Client: The target is a DUF3617 domain-containing protein from Ponticaulis: MRTGLLGALALVFSSTAAAQSISLTEGEWTHTRATAVHGDPEIETRTVCVTSDMSETDYTALAARFSEPLFCEPEGVTETETGASFTMNCGLGSMYRSGEGVINIQSAEAYTVEARARLNIPGSARIYSTITETATRTGDC

The starting nanobody, numbered sequentially along its chain, is: QVQLQESGGGLVQAGGSLRLSCAASGSTERIPLMGWYRQAPGKQREFVAISLGKSPVYAGSVKGRFTISRDNAKNTVYLQMNSLEPEDTAVYYCNVFLGSSEYWGQGTQVTVSA

This is the structural model for those sequences.
């Protein structure tokens, strides 16, 4: 009965995945966030300087960066083929209650986040907002 | 601290119209979510309409009759109420979210007589 022990060890290596390291190119990054329930979105744009100490990151950090302006925190991050999926819980005064999102890495200079978040409205109504973000390196700092 | 002031309520006959306003003061920041709720005597507060950016959402009972709009320069949200029915009688409350905080107005009475 020796075959089961070796099989269990192989399962340990294949089943444990933490958020993986991601390398993003240093420079000025433009983040464009679109928010809508339906119809035309509200667009917000901001820039951030990605320095050498920020260029090595991970999916938990990207999910947190996406969630923080919403007053939300990521709860679980699960790697996918091209990025990660995550859930988030939001603070009591946030206009959101909870949400879920998908990060997709296109390259070292571009990624997207597509999320759906439940509005924090009283009563039994369940209304969701779509929140999408495009992050692209657009220049030098 | 954001303060909300509703206005425009009153008494109107069935089939009539009213326009409610809610002005937010105490902040120069753009308010991402503004909305209207109502509470009739003896009932729970219910959702009427919200404005999240450009995407208005309405309760089924008011869709087609009520229109929410906003003036971001004044941080003011409006509710145009047409074809009013006695069942629309309630105190109407303005609600906004800004940052990590939720704010409510004091309410304005709308009474629709048969």
């Amino acid at each position: 009965m020796r075959t089961g022990l070796l099989g269990a060890l192989a399962l340990v290596f294949s089943s444990t995945a933490a958020a993986q390291s991601i390398s993003l190119t240093e420079g000025e990054w433009t983040h464009t966030r679109a928010t809508a329930v339906h119809g035309d979105p509200e667009i917000e744009t901001r820039t951030v300087c990605v320095t050498s100490d920020m260029s090595e990151t991970d999916y938990t950090a990207l999910a947190a960066r996406f969630s923080e302006p919403l007053f939300c925190e990521p709860e679980g991050v699960t790697e996918t083929e091209t990025g990660a999926s995550f859930t988030m819980n939001c603070g009591l005064g946030s206009m959101y209650r909870s949400g879920e999102g998908v990060i997709n890495i296109q390259s070292a200079e571009a990624y997207t986040v597509e999320a759906r978040a439940r509005l924090n409205i009283p009563g039994s109504a369940r209304i969701y907002s779509t929140i999408t973000e495009t992050a692209t390196r657009t220049g030098d700092c | 601290q954001v303060q909300l002031q509703e206005s425009g309520g009153g008494l109107v006959q069935a089939g009539g119209s009213l326009r409610l306003s809610c002005a937010a003061s105490g902040s120069t920041e753009r308010i991402p979510l503004m909305g209207w709720y109502r509470q009739a005597p003896g009932k729970q507060r219910e959702f009427v309409a919200i404005s999240l950016g450009k995407s208005p959402v309405y309760a089924g009972s008011v869709k087609g009759r009520f229109t929410i709009s906003r003036d971001n320069a004044k941080n003011t949200v409006y509710l145009q109420m047409n074809s009013l029915e006695p069942e629309d009688t309630a105190v109407y409350y303005c609600n906004v979210f800004l940052g990590s905080s939720e704010y409510w107005g004091q309410g304005t009475q709308v009474t629709v007589s048969a």

Consultant: Every structure and outcome here is computed, not measured.

Client: What does R30K do? Arg30, in the binder's CDR1, forms a salt bridge with the target's Glu42.

Consultant: Predicted affinity is about the same, so the starting sequence remains the working design. Lysine keeps the bridge, presumably because either positive side chain can reach the acid.

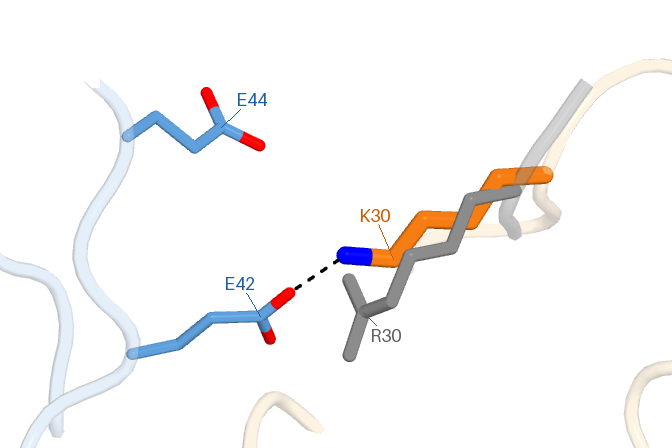
R30K near the target's Glu42 and Glu44, with the old side chain gray, the new one orange and target residues blue. In every panel, a dashed line is a polar contact in that particular model; a bond that most other predictions lack is treated as absent in the text.

Client: And I50L? Ile50, in CDR2, only grazes the target's Leu119 and Ile127.

Consultant: That is a large predicted loss, with no reliable docking arrangement. Such light contacts don't explain it; isoleucine's shape may support the binder's own structure.

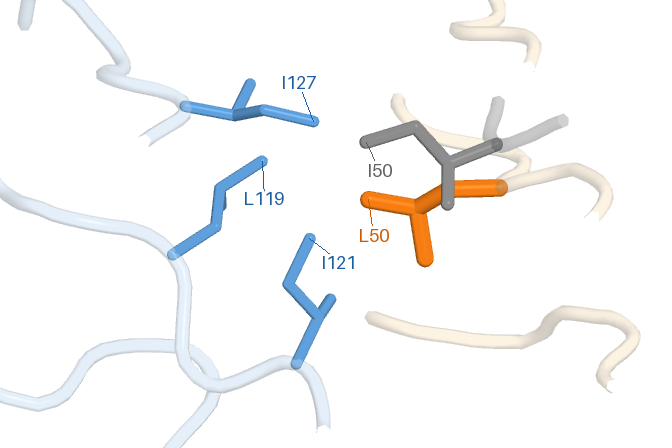
I50L with the target's Leu119, Ile121 and Ile127.

Client: What about L33V, where the CDR1 leucine rests against the target's Met95?

Consultant: The mutant comes out far behind in the prediction and cannot be placed with confidence. Valine may be too short to cover the methionine.

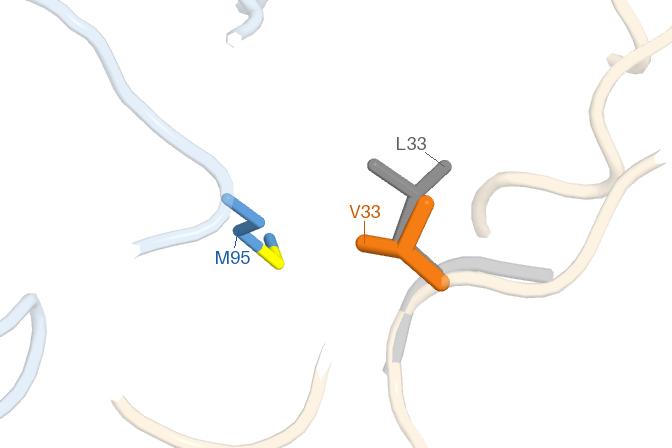
L33V, overlaid on the working design's pose, with the target's Met95.

Client: Neighboring Pro32 also touches the target's Met95. How does P32I fare?

Consultant: The modelled interface deteriorates sharply, leaving no dependable binding position. Isoleucine is also hydrophobic, so the missing ingredient may be proline's ring, which restrains the loop's backbone.

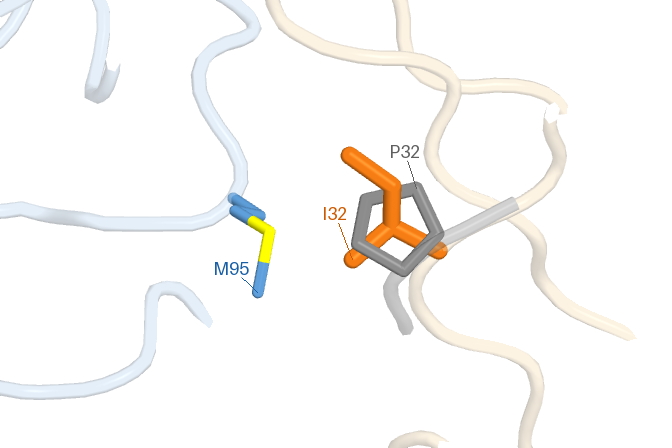
P32I beside the target's Met95.

Client: In CDR3, Ser100 lies against the target's Phe71. What happens with S100I?

Consultant: Predicted affinity is lower, so we keep serine. Isoleucine still meets Phe71, and the contacts offer no clear explanation. Its branched, greasy side chain may fit this loop poorly.

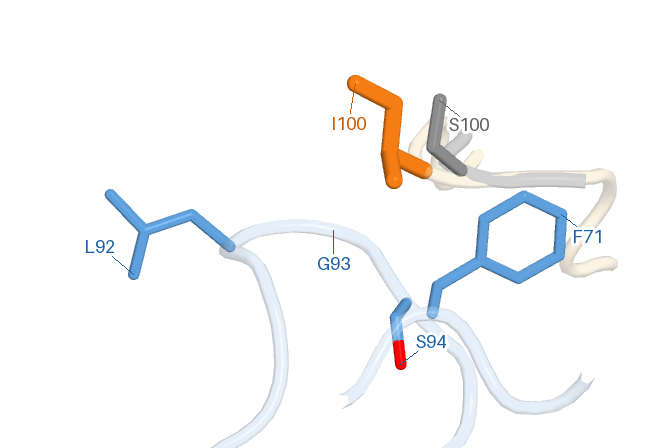
S100I with the target's Phe71, Leu92, Gly93 and Ser94.

Client: How about F97W? This CDR3 phenylalanine sits against the target's Gly93, Ser94, Met95 and Asn120.

Consultant: The modelled interface improves, and this becomes the working design. Tryptophan retains Gly93 through Met95 but leaves Asn120, while the binder's Ser101 loses its backbone hydrogen bond to Gly93. In CDR2, Ser55 gains a hydrogen bond to the backbone of the target's Val37, and Pro56 leans on the target's His38. The larger ring probably covers its patch better and slightly reseats the binder.

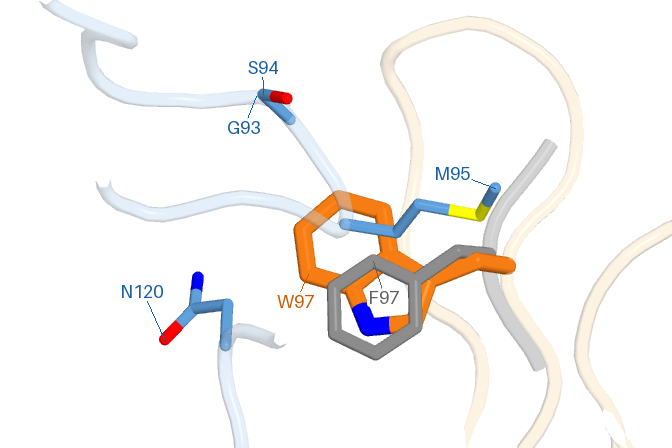
F97W with the target's Gly93, Ser94, Met95 and Asn120.

Client: What of G53Y? Gly53, in CDR2, hardly reaches the target's Glu42.

Consultant: It comes out ahead in the prediction and is carried forward. Tyrosine lies against the target's Thr35 and Glu42 and hydrogen-bonds to Glu44, though the binder's Leu52 loses touch with the target's Leu119. The ring likely fills space that glycine leaves empty, with a hydroxyl suited to the acidic surroundings.

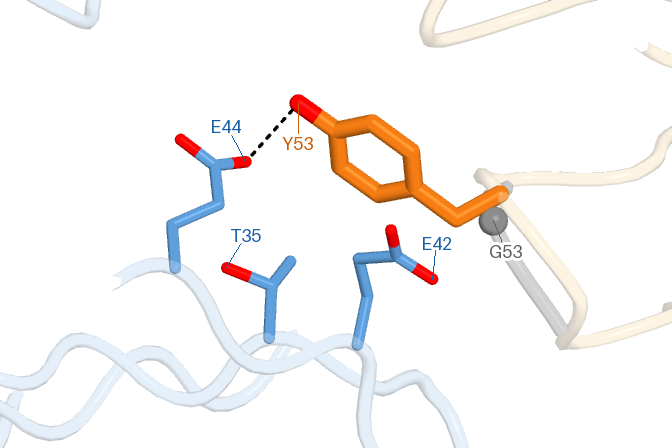
G53Y with the target's Thr35, Glu42 and Glu44.

Client: Ser100 now touches the target's Phe71 and Gly93. What does S100R give?

Consultant: There is no real predicted change, and serine stays. Arginine keeps the same partners. Its flexible chain may adapt where isoleucine cannot, without adding anything useful.

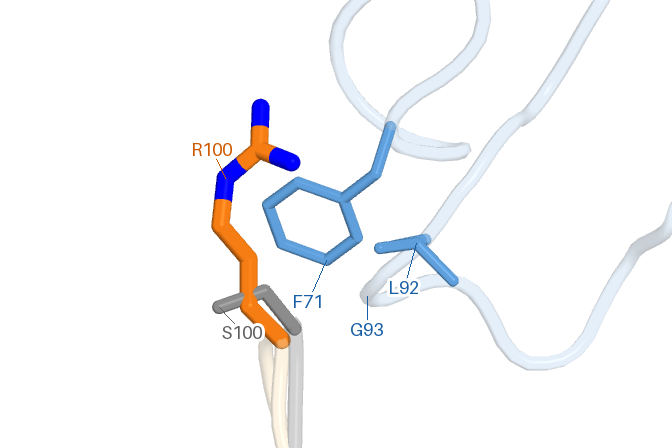
S100R with the target's Phe71, Leu92 and Gly93.

Client: And I50T+Y53P? Ile50 now contacts the target's Ile121 and Ile127, while Tyr53 engages Thr35, Glu42 and Glu44.

Consultant: Predicted affinity is far lower, and no credible complex emerges. Threonine puts a polar group in a hydrophobic spot, while proline removes the aromatic ring and constrains the backbone. Either or both could be responsible.

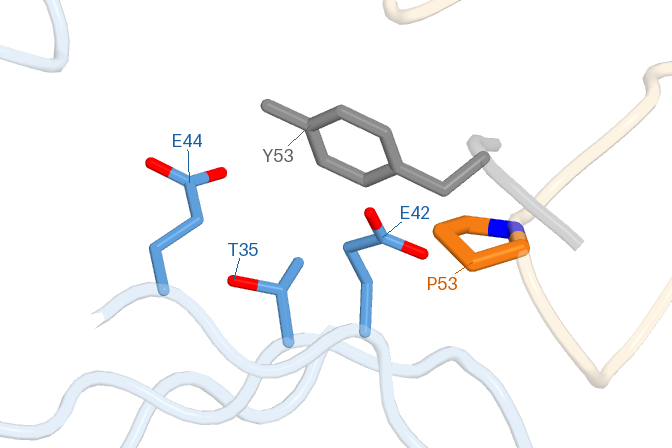
Y53P, overlaid on the working design's pose, with the target's Thr35, Glu42 and Glu44.

Client: What about L52F+P56L in CDR2? Leu52 contacts the target's Thr35, Val37 and Met95, and Pro56 now just brushes His38.

Consultant: The pair brings a predicted gain, and both enter the working design. Phe52 keeps leucine's partners and adds the target's Tyr96, Leu119 and Ser129, while Leu56 hydrogen-bonds to His38 through its own backbone. The binder's Tyr53 picks up Met95 but gives up its bond to Glu44. Fuller packing by phenylalanine is a plausible reason, but neither substitution is tested alone.

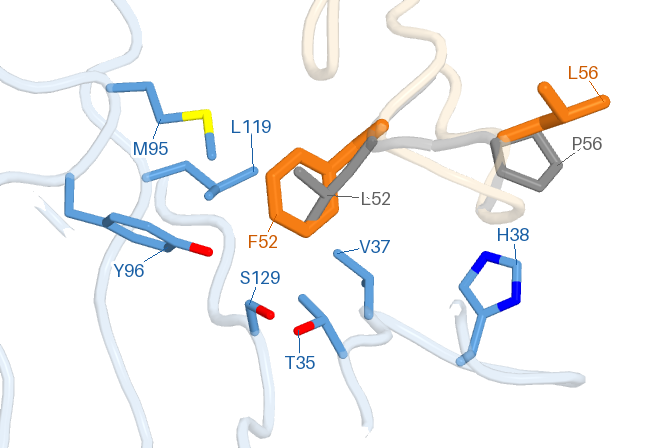
L52F+P56L with the target's Thr35, Val37, His38, Met95, Tyr96, Leu119 and Ser129.

Client: How does S55H do? Ser55 nestles against the target's Val37 and hydrogen-bonds to the backbone of Val37 and His38.

Consultant: The modelled interface deteriorates greatly, so serine remains. Histidine touches Ala36 and Val37 and keeps the bond to His38, but not the one to Val37. The binder's Val57 also loses Val37, although Lys54 gains a hydrogen bond to the backbone of the target's Pro41. The ring is probably too bulky for such a close approach to the target's main chain.

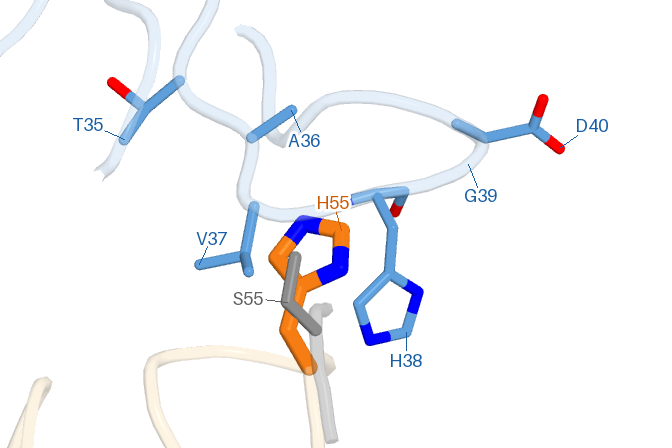
S55H along the target's stretch from Thr35 to Asp40.

Client: Arg30 still pairs with the target's Glu42. What does R30K do in this background?

Consultant: Again the prediction is essentially level, and arginine stays. Lysine preserves the salt bridge, so the two seem interchangeable here.

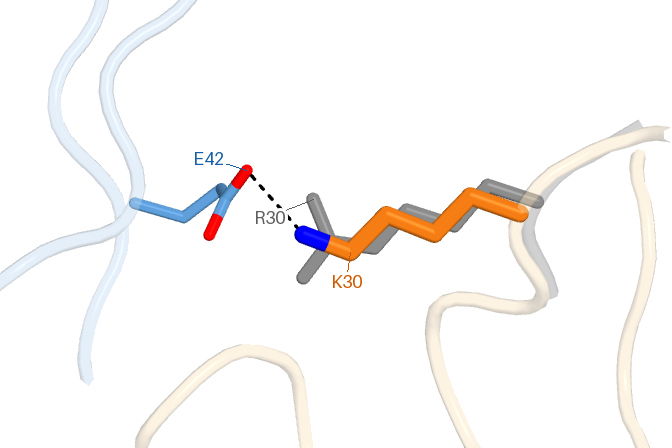
R30K with the target's Glu42.

Client: And K54R, where the CDR2 lysine touches the target's Asp40?

Consultant: Predicted affinity hardly moves, and lysine is retained. Arginine forms a salt bridge with Asp40 and reaches Glu42 too. If these charges are exposed, pairing them may only replace favorable contacts with water.

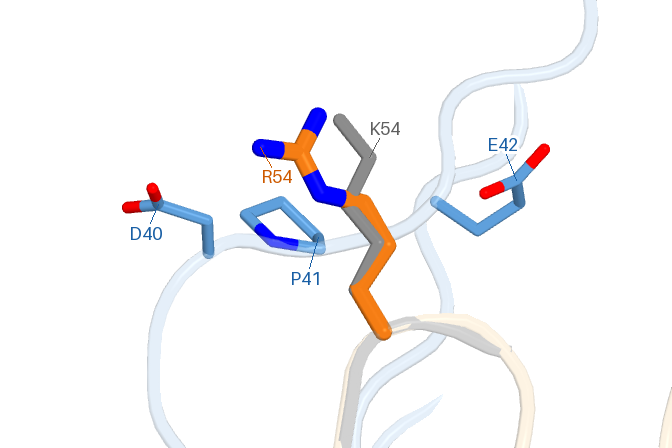
K54R with the target's Asp40, Pro41 and Glu42.

Client: What happens with L56P+S100W? Leu56 bonds through its backbone to the target's His38, and Ser100 meets Phe71.

Consultant: The mutant falls far behind in the prediction and is dropped. Pro56 keeps the bond and also rests on His38, Trp100 still touches Phe71, and the binder's Trp97 regains the target's Asn120. Those contacts don't account for the loss. Earlier working designs tolerate Pro56, which casts suspicion on the bulky Trp100, but the effects aren't separated.

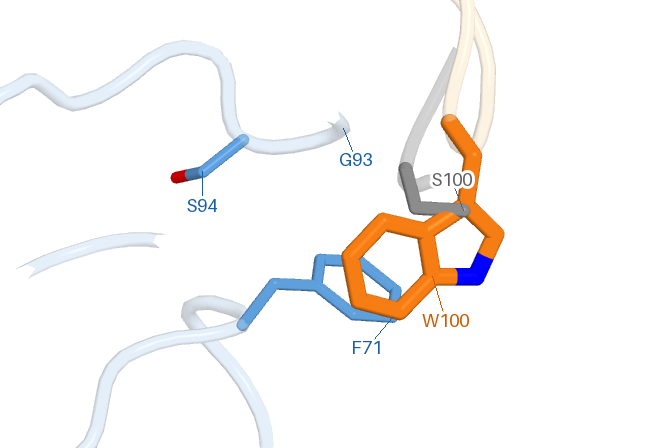
S100W with the target's Phe71, Gly93 and Ser94.

Client: How about R30Y+L56H? Arg30 has its bridge to the target's Glu42, and Leu56 its backbone bond to His38.

Consultant: The prediction shows little difference, so the working design stands. Tyr30 makes no consistent target contact, while His56 keeps the backbone bond. The salt bridge therefore looks dispensable, unless histidine is compensating for it.

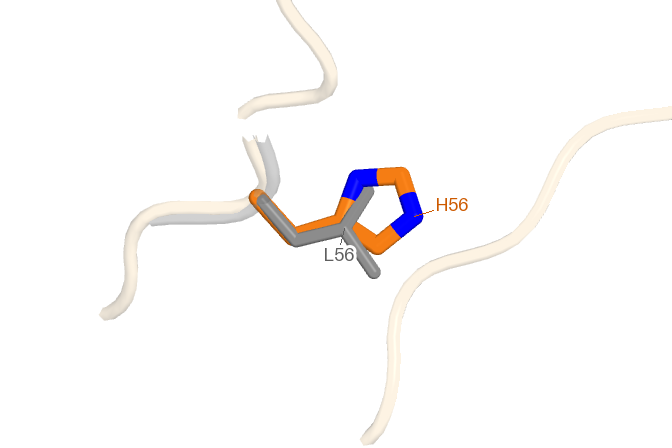
L56H, with no target residue close enough to be drawn.

Client: Which design is best overall?

Consultant: The one carrying L52F+G53Y+P56L+F97W. It comes out far ahead of the start in the prediction, with a confidently modelled interface.

Its sequence is: QVQLQESGGGLVQAGGSLRLSCAASGSTERIPLMGWYRQAPGKQREFVAISFYKSLVYAGSVKGRFTISRDNAKNTVYLQMNSLEPEDTAVYYCNVWLGSSEYWGQGTQVTVSA

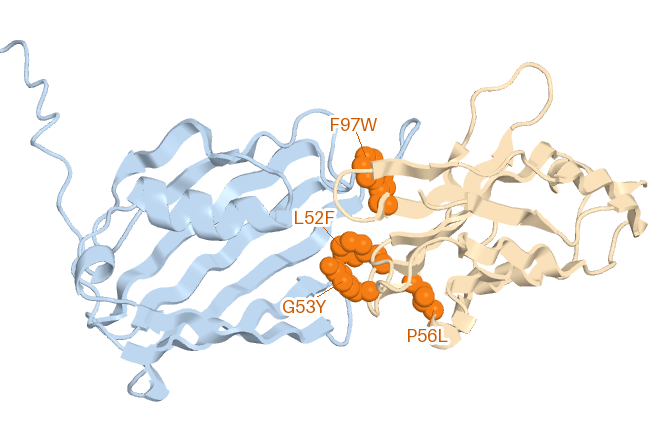
The whole final complex, with the target pale blue, the binder pale orange and side chains that differ from the start as orange spheres.

Client: So what does this target want from a binder?

Consultant: The predictions favor hydrophobic and aromatic packing around the target's Met95, supplied by the binder's Pro32, Leu33, Tyr53, Trp97 and Phe52, though Phe52 is only tested with Leu56. They also favor a small hydrogen-bonding serine at binder position 55, against the backbone of the target's Val37 and His38. The binder's Ile50 and its framework residues Tyr37, Phe47 and Trp104 cover the target's loop around Ile121 and Pro122, although those framework positions are never varied.

Binder position 56 appears to work mainly through its backbone, and salt bridges from 30 and 54 seem to add little. Serine or arginine suits 100. The predictions argue against isoleucine and possibly tryptophan there, against histidine at 55, and against disturbing Pro32, Leu33 or Ile50, even with another hydrophobic residue.